The starting design is a 67-residue minibinder of four helices. It lies mainly across strands of its target, Ktr system potassium uptake protein A from Bacillota, shown here as what may be a single domain.

Target sequence: MKSILLIGLGRFGKHLARMLSTYDHDILAIDMDEEKVNEVLPYVANAEIGHITSEAYIASLGVNNFDVCIVAIGDNFQNSLEATALLKEHGAKYVISRADSDSHAKLLRLVGADETVYPEKDRANRLAVQLSSKSVLDYYELTPNYSIYEIPVPGKWVGKSIGEIGVRTNYNVSVLAVKAKDCTTDLLPMPKADYVFNAGETIIVFGHKDDVNRLINTV

Starting design: MTQEELEERAAIAAAFLWEKFGRAGGTPAEFKRFMRDFAYDPDFVRQDPEGARIMQVFHAEAVIMLS

The two are predicted to dock like this:
């Protein structure tokens, strides 16, 4: 359980708020735009409209009491830097700030960010993989060489168990989860070696890009 | 890539996978155990030590996220 301050409820911030709300955290979500605040109220019990570049407002939040402060502002370079600096100046323990370029990330660290995250680069990489691969449904890069992929179960695997296929030993990838064709609630995490794949399922796999690409191309 | 950059990406990826797992009715304890058992599997560590190290960072971020 963590106490989290989240500033900026654009696309990245809203998605992050939704994902964080599935955990046992105390979240305060803030945006200057009332409509963006209203959009997260179904997920986050404590959301408010606030002037995030006002020193008086930031001071009023008691930012030193949060375990993590997140600046997810993506539509205003100056507001991103100002909010980051204000949080750190007022004693924030740990500041994570969204960057929209490598130079933006550098400036954020200089003004006080303890970490930076660059979601547009990650999204662009994901789209490039999806457009350049017939089989990739979703993609998340962890390092230049290792990623998590969501792909359809290879046709050659249908009717066979993980152990019979030798997924790790023969393909050098790991199946993190299996997802049923017609239901988002039928995710099977950590399938065992005796799990038998069914037609129309998708898998979430982790592996080296060369190994996953080899798998994708065997369809 | 720096260790800090890997930790940032791993934290986001852990949240992404946790959303899928939690929607399926999984618990935080089950998810943390799943990630630990996967990241520290002796056969995986031997076969792909680089991949295992990355997944060990992923597991650490999942523990932080869910603690």
């Amino acid at each position: 359980m963590k106490s989290i301050l989240l500033i900026g409820l654009g696309r990245f911030g809203k998605h992050l708020a939704r994902m964080l709300s599935t955990y046992d955290h105390d979240i305060l979500a803030i945006d200057m735009d009332e409509e963006k605040v209203n959009e997260v109220l179904p997920y986050v019990a404590n959301a408010e409209i606030g002037h995030i570049t006002s020193e008086a407002y930031i001071a009023s939040l008691g930012v030193n009491n949060f375990d993590v402060c997140i600046v997810a502002i993506g539509d205003n370079f100056q507001n991103s830097l100002e909010a980051t600096a204000l949080l750190k100046e007022h004693g924030a323990k740990y500041v994570i700030s969204r960057a929209d370029s490598d130079s933006h990330a550098k400036l954020l660290r200089l003004v006080g960010a303890d970490e930076t995250v660059y979601p547009e680069k990650d999204r662009a990489n994901r789209l490039a993989v999806q457009l350049s691969s017939k089989s990739v449904l979703d993609y998340y890069e962890l390092t230049p060489n290792y990623s998590i992929y969501e792909i359809p179960v290879p046709g050659k695997w249908v009717g066979k168990s993980i152990g019979e296929i030798g997924v790790r030993t023969n393909y050098n990838v790991s199946v993190l989860a299996v997802k049923a064709k017609d239901c988002t609630t039928d995710l099977l995490p950590m399938p065992k070696a005796d799990y038998v794949f069914n037609a129309g399922e998708t898998i979430i796999v982790f592996g080296h890009k060369d190994d996953v690409n080899r798998l994708i191309n065997t369809v | 890539m720096t260790q800090e950059e890997l930790e940032e990406r791993a934290a986001i990826a852990a949240a992404f996978l946790w959303e899928k797992f939690g929607r399926a009715g999984g618990t935080p304890a089950e998810f943390k155990r799943f990630m630990r058992d996967f990241a520290y599997d002796p056969d995986f560590v031997r076969q792909d030590p680089e991949g295992a190290r990355i997944m060990q960072v992923f597991h650490a971020e999942a523990v932080i996220m869910l603690s």

Binder helix 1 rests against the target's Tyr140 and Leu142, helix 2 covers Leu176 and Met190, helix 3 meets Arg168, and helix 4 lies over Tyr146 and Phe206. None of these binders was made or assayed, so every structure and effect on binding is a prediction. Each step edits the parent, the best design up to that point.

## Step 1: F58V

Q: Binder Phe58, in helix 4, leans on the target's Ile148. What does a smaller valine do here?

A: The variant is far superior by the score and becomes the parent. Val58 touches target Leu142, while binder Phe16 and Leu17 take over Ile148, and binder Arg9 gains a hydrogen bond to the backbone of target Glu141. The bulky ring probably kept helix 1 from settling against the strands.

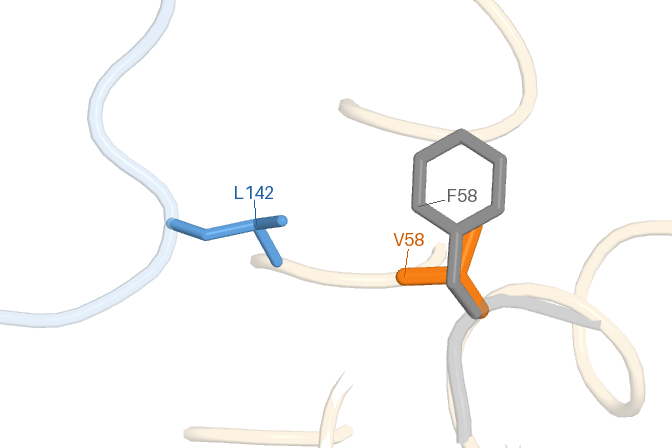
F58V beside target Leu142, with the old binder overlaid on the new pose, the old side chain gray, the new one orange and target residues blue. Throughout, dashed lines are the polar contacts of just the one model drawn; the discussion ignores those that don't recur across predictions.

## Step 2: D48M

Q: Asp48, in a binder loop, hydrogen-bonds to target Tyr146. How does nonpolar methionine compare?

A: The two are about level by the score, so the parent stays. Met48 gives up the hydrogen bond but lies against target Tyr146, Val173, Phe206 and Gly207. Wider packing may offset the lost polar contact.

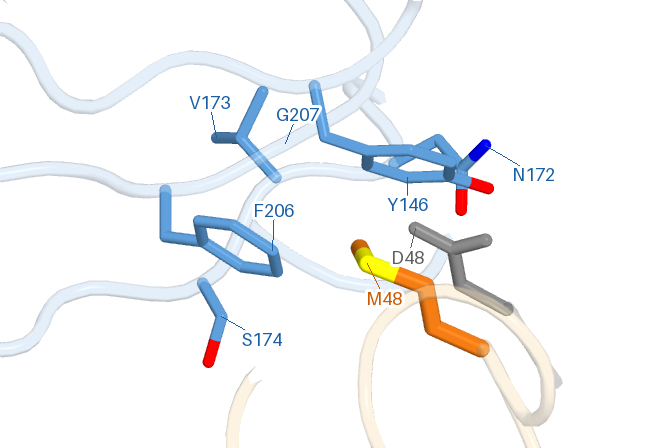
D48M among target Tyr146, Asn172, Val173, Ser174, Phe206 and Gly207.

## Step 3: E8N

Q: Glu8 of binder helix 1 sits near another negative charge, target Glu115. What follows from making it a neutral asparagine?

A: The score hardly moves, and Glu8 is retained. Asn8 hydrogen-bonds to Glu115, and binder Glu5 pairs with target Arg109. The original repulsion perhaps costs little.

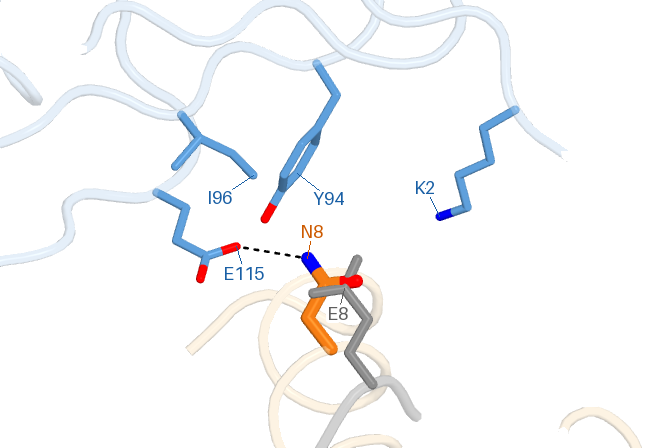
E8N near target Lys2, Tyr94, Ile96 and Glu115.

## Step 4: A10P

Q: Binder Ala10, in helix 1, only grazes target Leu142. How does proline fare there?

A: By the score it is far inferior, and it is dropped. Pro10 has just as little contact with Leu142, so the likely cause lies within the binder: proline lacks the backbone hydrogen that a helix needs and tends to bend it.

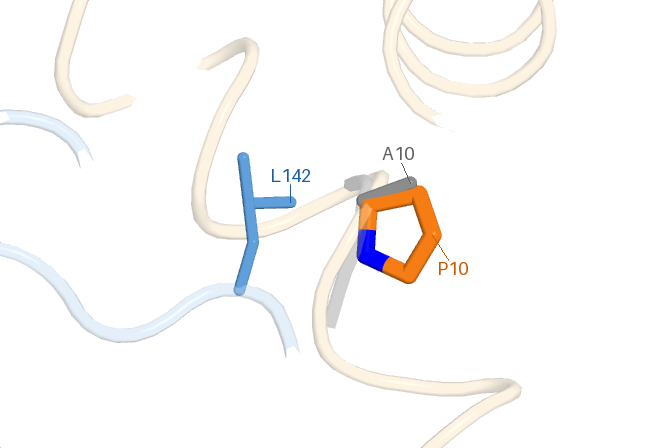
A10P beside target Leu142, with the old binder overlaid on the new pose.

## Step 5: F44W

Q: In binder helix 3, Phe44 nestles against target Arg168, Ser174 and Phe206. What happens with the larger tryptophan?

A: This design is inferior by the score, so Phe44 stays. Trp44 still meets Arg168 and Phe206 but no longer Ser174, suggesting that the double ring fits the site less closely.

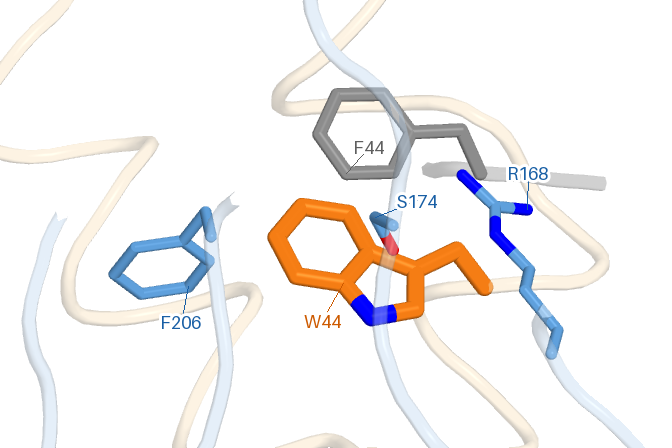
F44W with target Arg168, Ser174 and Phe206.

## Step 6: L17W

Q: Leu17 of binder helix 1 touches target Ile148. What does tryptophan bring to this position?

A: It gives a design far inferior by the score, which is set aside. Trp17 keeps Ile148 and adds target Leu176, Ala177 and Ile204, but binder Phe16 loses target Asp138, Tyr140 and Ile148. The large ring seems to win its contacts by displacing its neighbor.

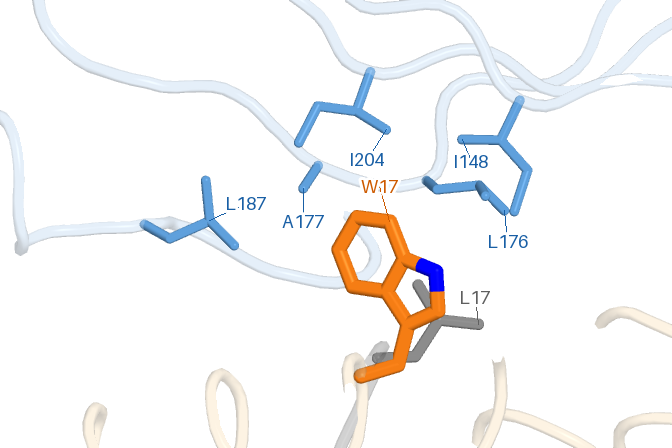
L17W with target Ile148, Leu176, Ala177, Leu187 and Ile204, the old binder overlaid on the new pose.

## Step 7: F38L

Q: Binder Phe38, in helix 2, covers target Ser174, Leu176 and Met190. How does leucine compare?

A: The score is essentially unchanged, and the parent stands. Leu38 holds Leu176 and Met190, though the Ser174 contact goes, as does the salt bridge from binder Asp41 to target Arg168. A medium-sized nonpolar side chain appears sufficient.

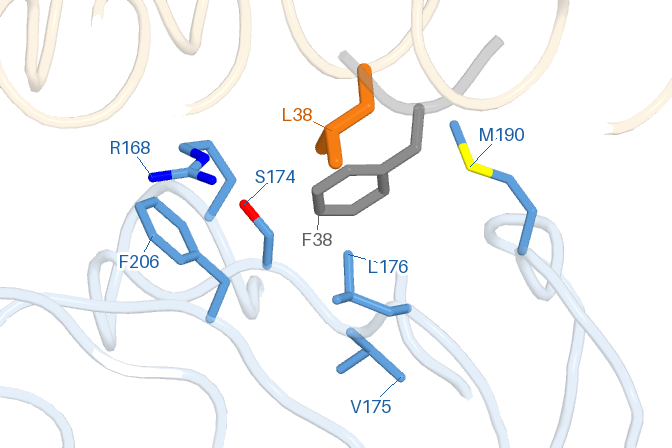
F38L among target Arg168, Ser174, Val175, Leu176, Met190 and Phe206.

## Step 8: G51V

Q: Gly51 in binder helix 4 makes only glancing contact with target Tyr146 and Phe206. What if it becomes valine?

A: Valine is far inferior by the score, so glycine remains. Val51 presses on both rings, but binder Phe44 loses Phe206 and binder Asp48 loses Tyr146, hydrogen bond included. The added side chain probably acts as a wedge.

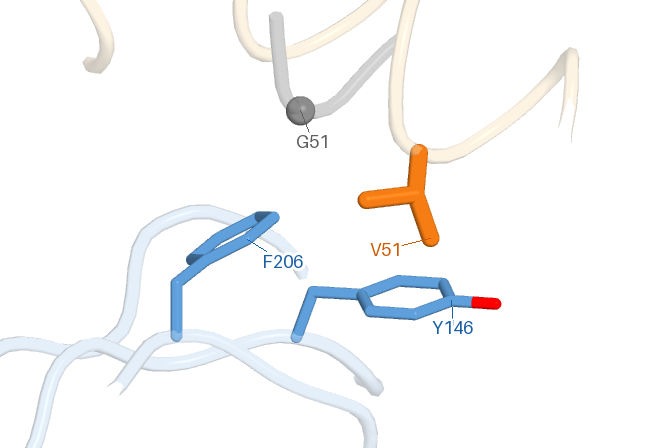
G51V facing target Tyr146 and Phe206.

## Step 9: I12V

Q: Binder Ile12, in helix 1, rests on target Tyr140. What is the effect of valine, one carbon smaller?

A: It roughly ties with the parent by the score and is not kept. Val12 still rests on Tyr140, so the missing carbon seems to matter little.

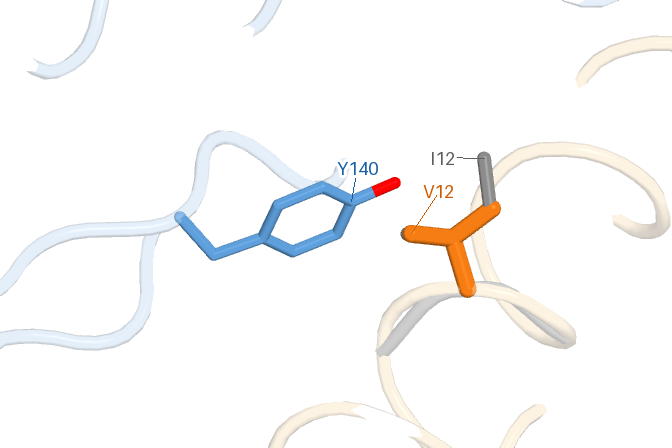
I12V beside target Tyr140, with the old binder overlaid on the new pose.

## Step 10: M55V

Q: Met55 of binder helix 4 reaches target Phe206. How does a short, branched valine do?

A: The edit is inferior by the score and is discarded. Val55 still touches Phe206, but binder Arg9 loses its hydrogen bond to target Glu141, and binder Asp37 leaves target Met190. The binder may have to shift to keep a shorter side chain in contact.

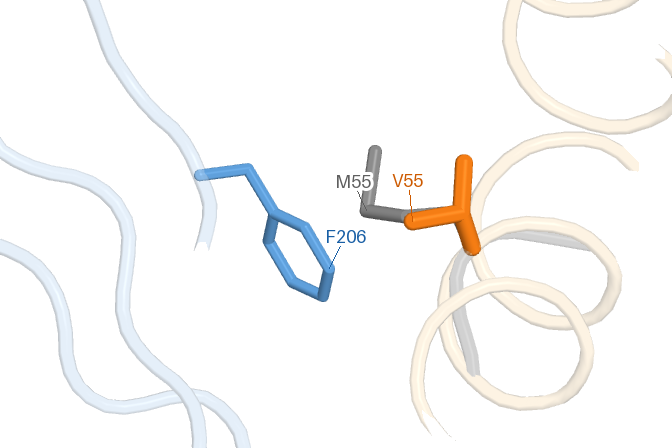
M55V beside target Phe206, with the old binder overlaid on the new pose.

## Step 11: I12G

Q: The parent still has Ile12 against target Tyr140. What happens when glycine removes the side chain altogether?

A: The result is superior by the score and becomes the parent, now F58V/I12G. Gly12 scarcely meets Tyr140 and no new contacts appear, so the contacts do not explain the gain. Possibly both isoleucine and valine crowd the ring and glycine relieves that.

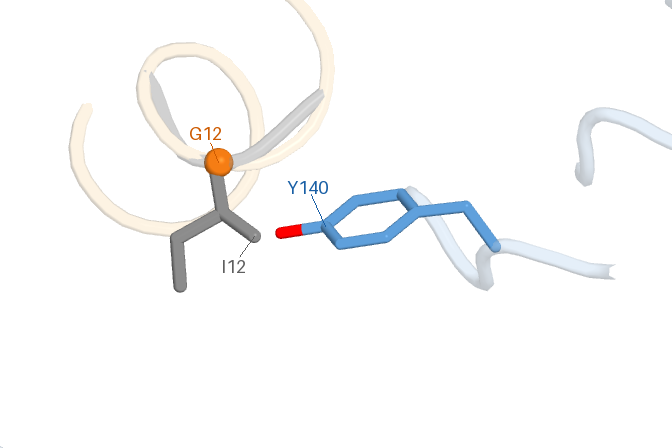
I12G beside target Tyr140, with the old binder overlaid on the new pose.

## Step 12: Q47E

Q: Gln47, in binder helix 3, lies along target Arg168 and hydrogen-bonds to target Asn172. What does a negative charge do here?

A: By the score there is little difference, and Gln47 stays. Glu47 forms a salt bridge with Arg168 but lets go of Asn172, while binder Asp41 loses its own bridge to Arg168. One acid apparently just replaces the other.

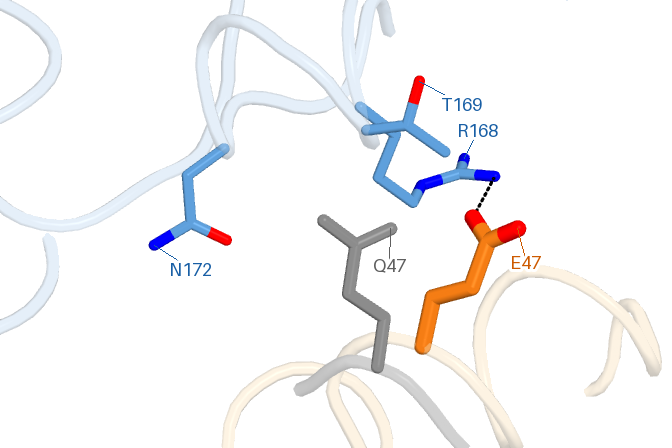
Q47E with target Arg168, Thr169 and Asn172.

## Step 13: F34W

Q: Binder Phe34, in helix 2, sits on target Leu176, Pro189 and Met190. How does tryptophan compare?

A: It is about even by the score, leaving the parent in place. Trp34 adds target Ala177 and Leu187 and a hydrogen bond to the Leu176 backbone. However, binder Phe21 loses Pro189 and binder Ala24 loses Leu187, so gains and losses may cancel.

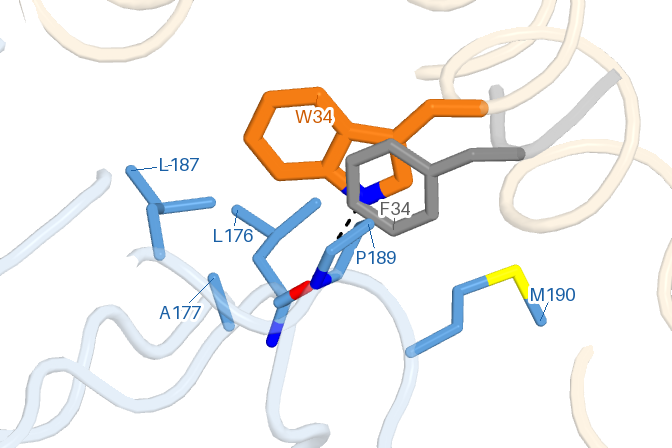
F34W among target Leu176, Ala177, Leu187, Pro189 and Met190.

## Step 14: G51I

Q: Binder Gly51 still just brushes target Tyr146 and Phe206. What does isoleucine do in its place?

A: Far inferior by the score, this variant is left behind. Ile51 contacts both rings, but binder Ala13, Asp41 and Gln47 lose their contacts with target Leu142, Met190 and Asn172, respectively. As with valine, bulk here likely pries apart other parts of the interface.

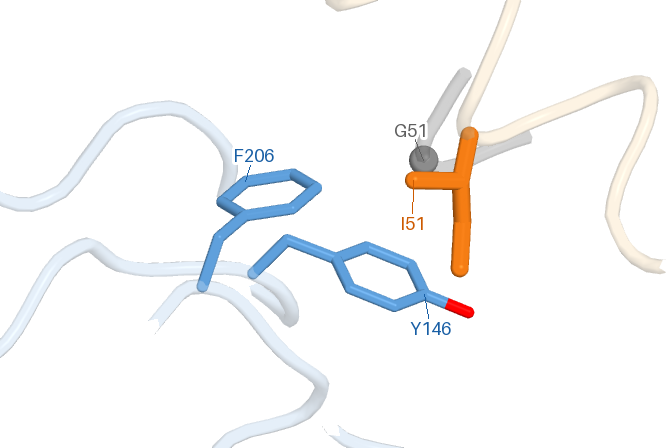
G51I facing target Tyr146 and Phe206.

## Step 15: E4L

Q: Glu4, early in binder helix 1, has no lasting contact with the target. What changes with leucine?

A: The score stays much the same, and the edit is not adopted. Leu4 finds no consistent partner either, so the position probably lies outside the working interface.

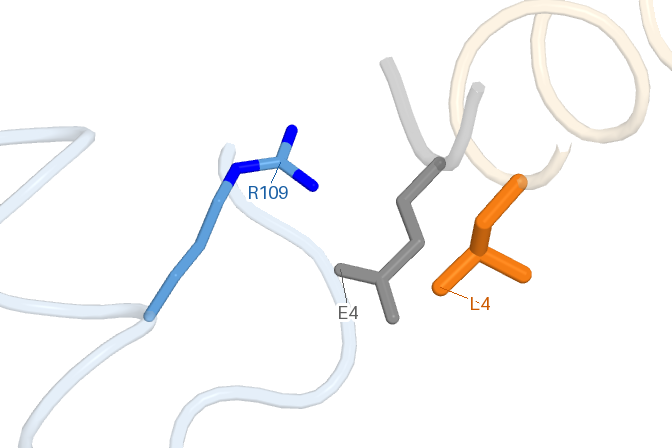
E4L with target Arg109.

## The resulting design

The best design overall is F58V/I12G, far superior to the start by the score and with a confidently predicted interface.

Final design: MTQEELEERAAGAAAFLWEKFGRAGGTPAEFKRFMRDFAYDPDFVRQDPEGARIMQVVHAEAVIMLS

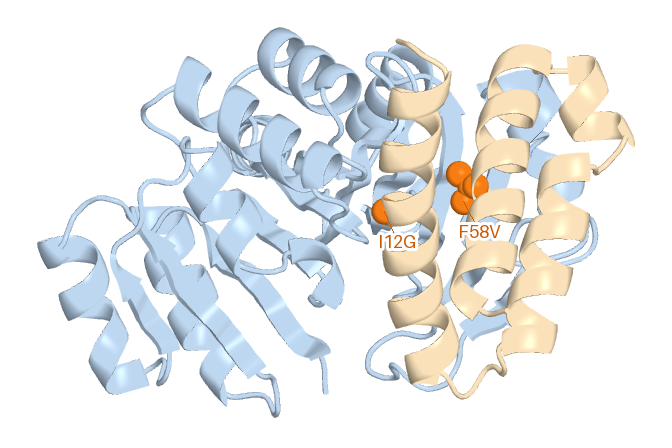
The whole final complex, with the target pale blue, the binder pale orange and the F58V/I12G positions marked by orange spheres.

## What this target wants

The predictions favor nonpolar side chains spread across the target's strands. Binder Ala13, Phe16, Leu17 and Val58 cover target Tyr140, Leu142 and Ile148. An aromatic ring at binder position 34 and phenylalanine or leucine at 38 cover target Leu176 and Met190. Binder Phe44, Ile54 and the long Met55 gather around target Phe206.

Polar contacts border this patch: binder Arg9 bonds to the target backbone at Tyr140 and Glu141, binder Lys20 pairs with target Asp138 and Glu150, and binder Asp41 pairs with target Arg168. The exchanges tried at binder positions 4, 8, 47 and 48 make little difference.

Predicted binding improves with less bulk at two binder sites, valine at 58 and glycine at 12, and it favors keeping glycine at 51. The changes to avoid are branched side chains at 51, tryptophan at 17 or 44, valine at 55 and proline at 10. A side chain that gains contacts of its own can cost its neighbors theirs, so each edit is best judged across the whole interface.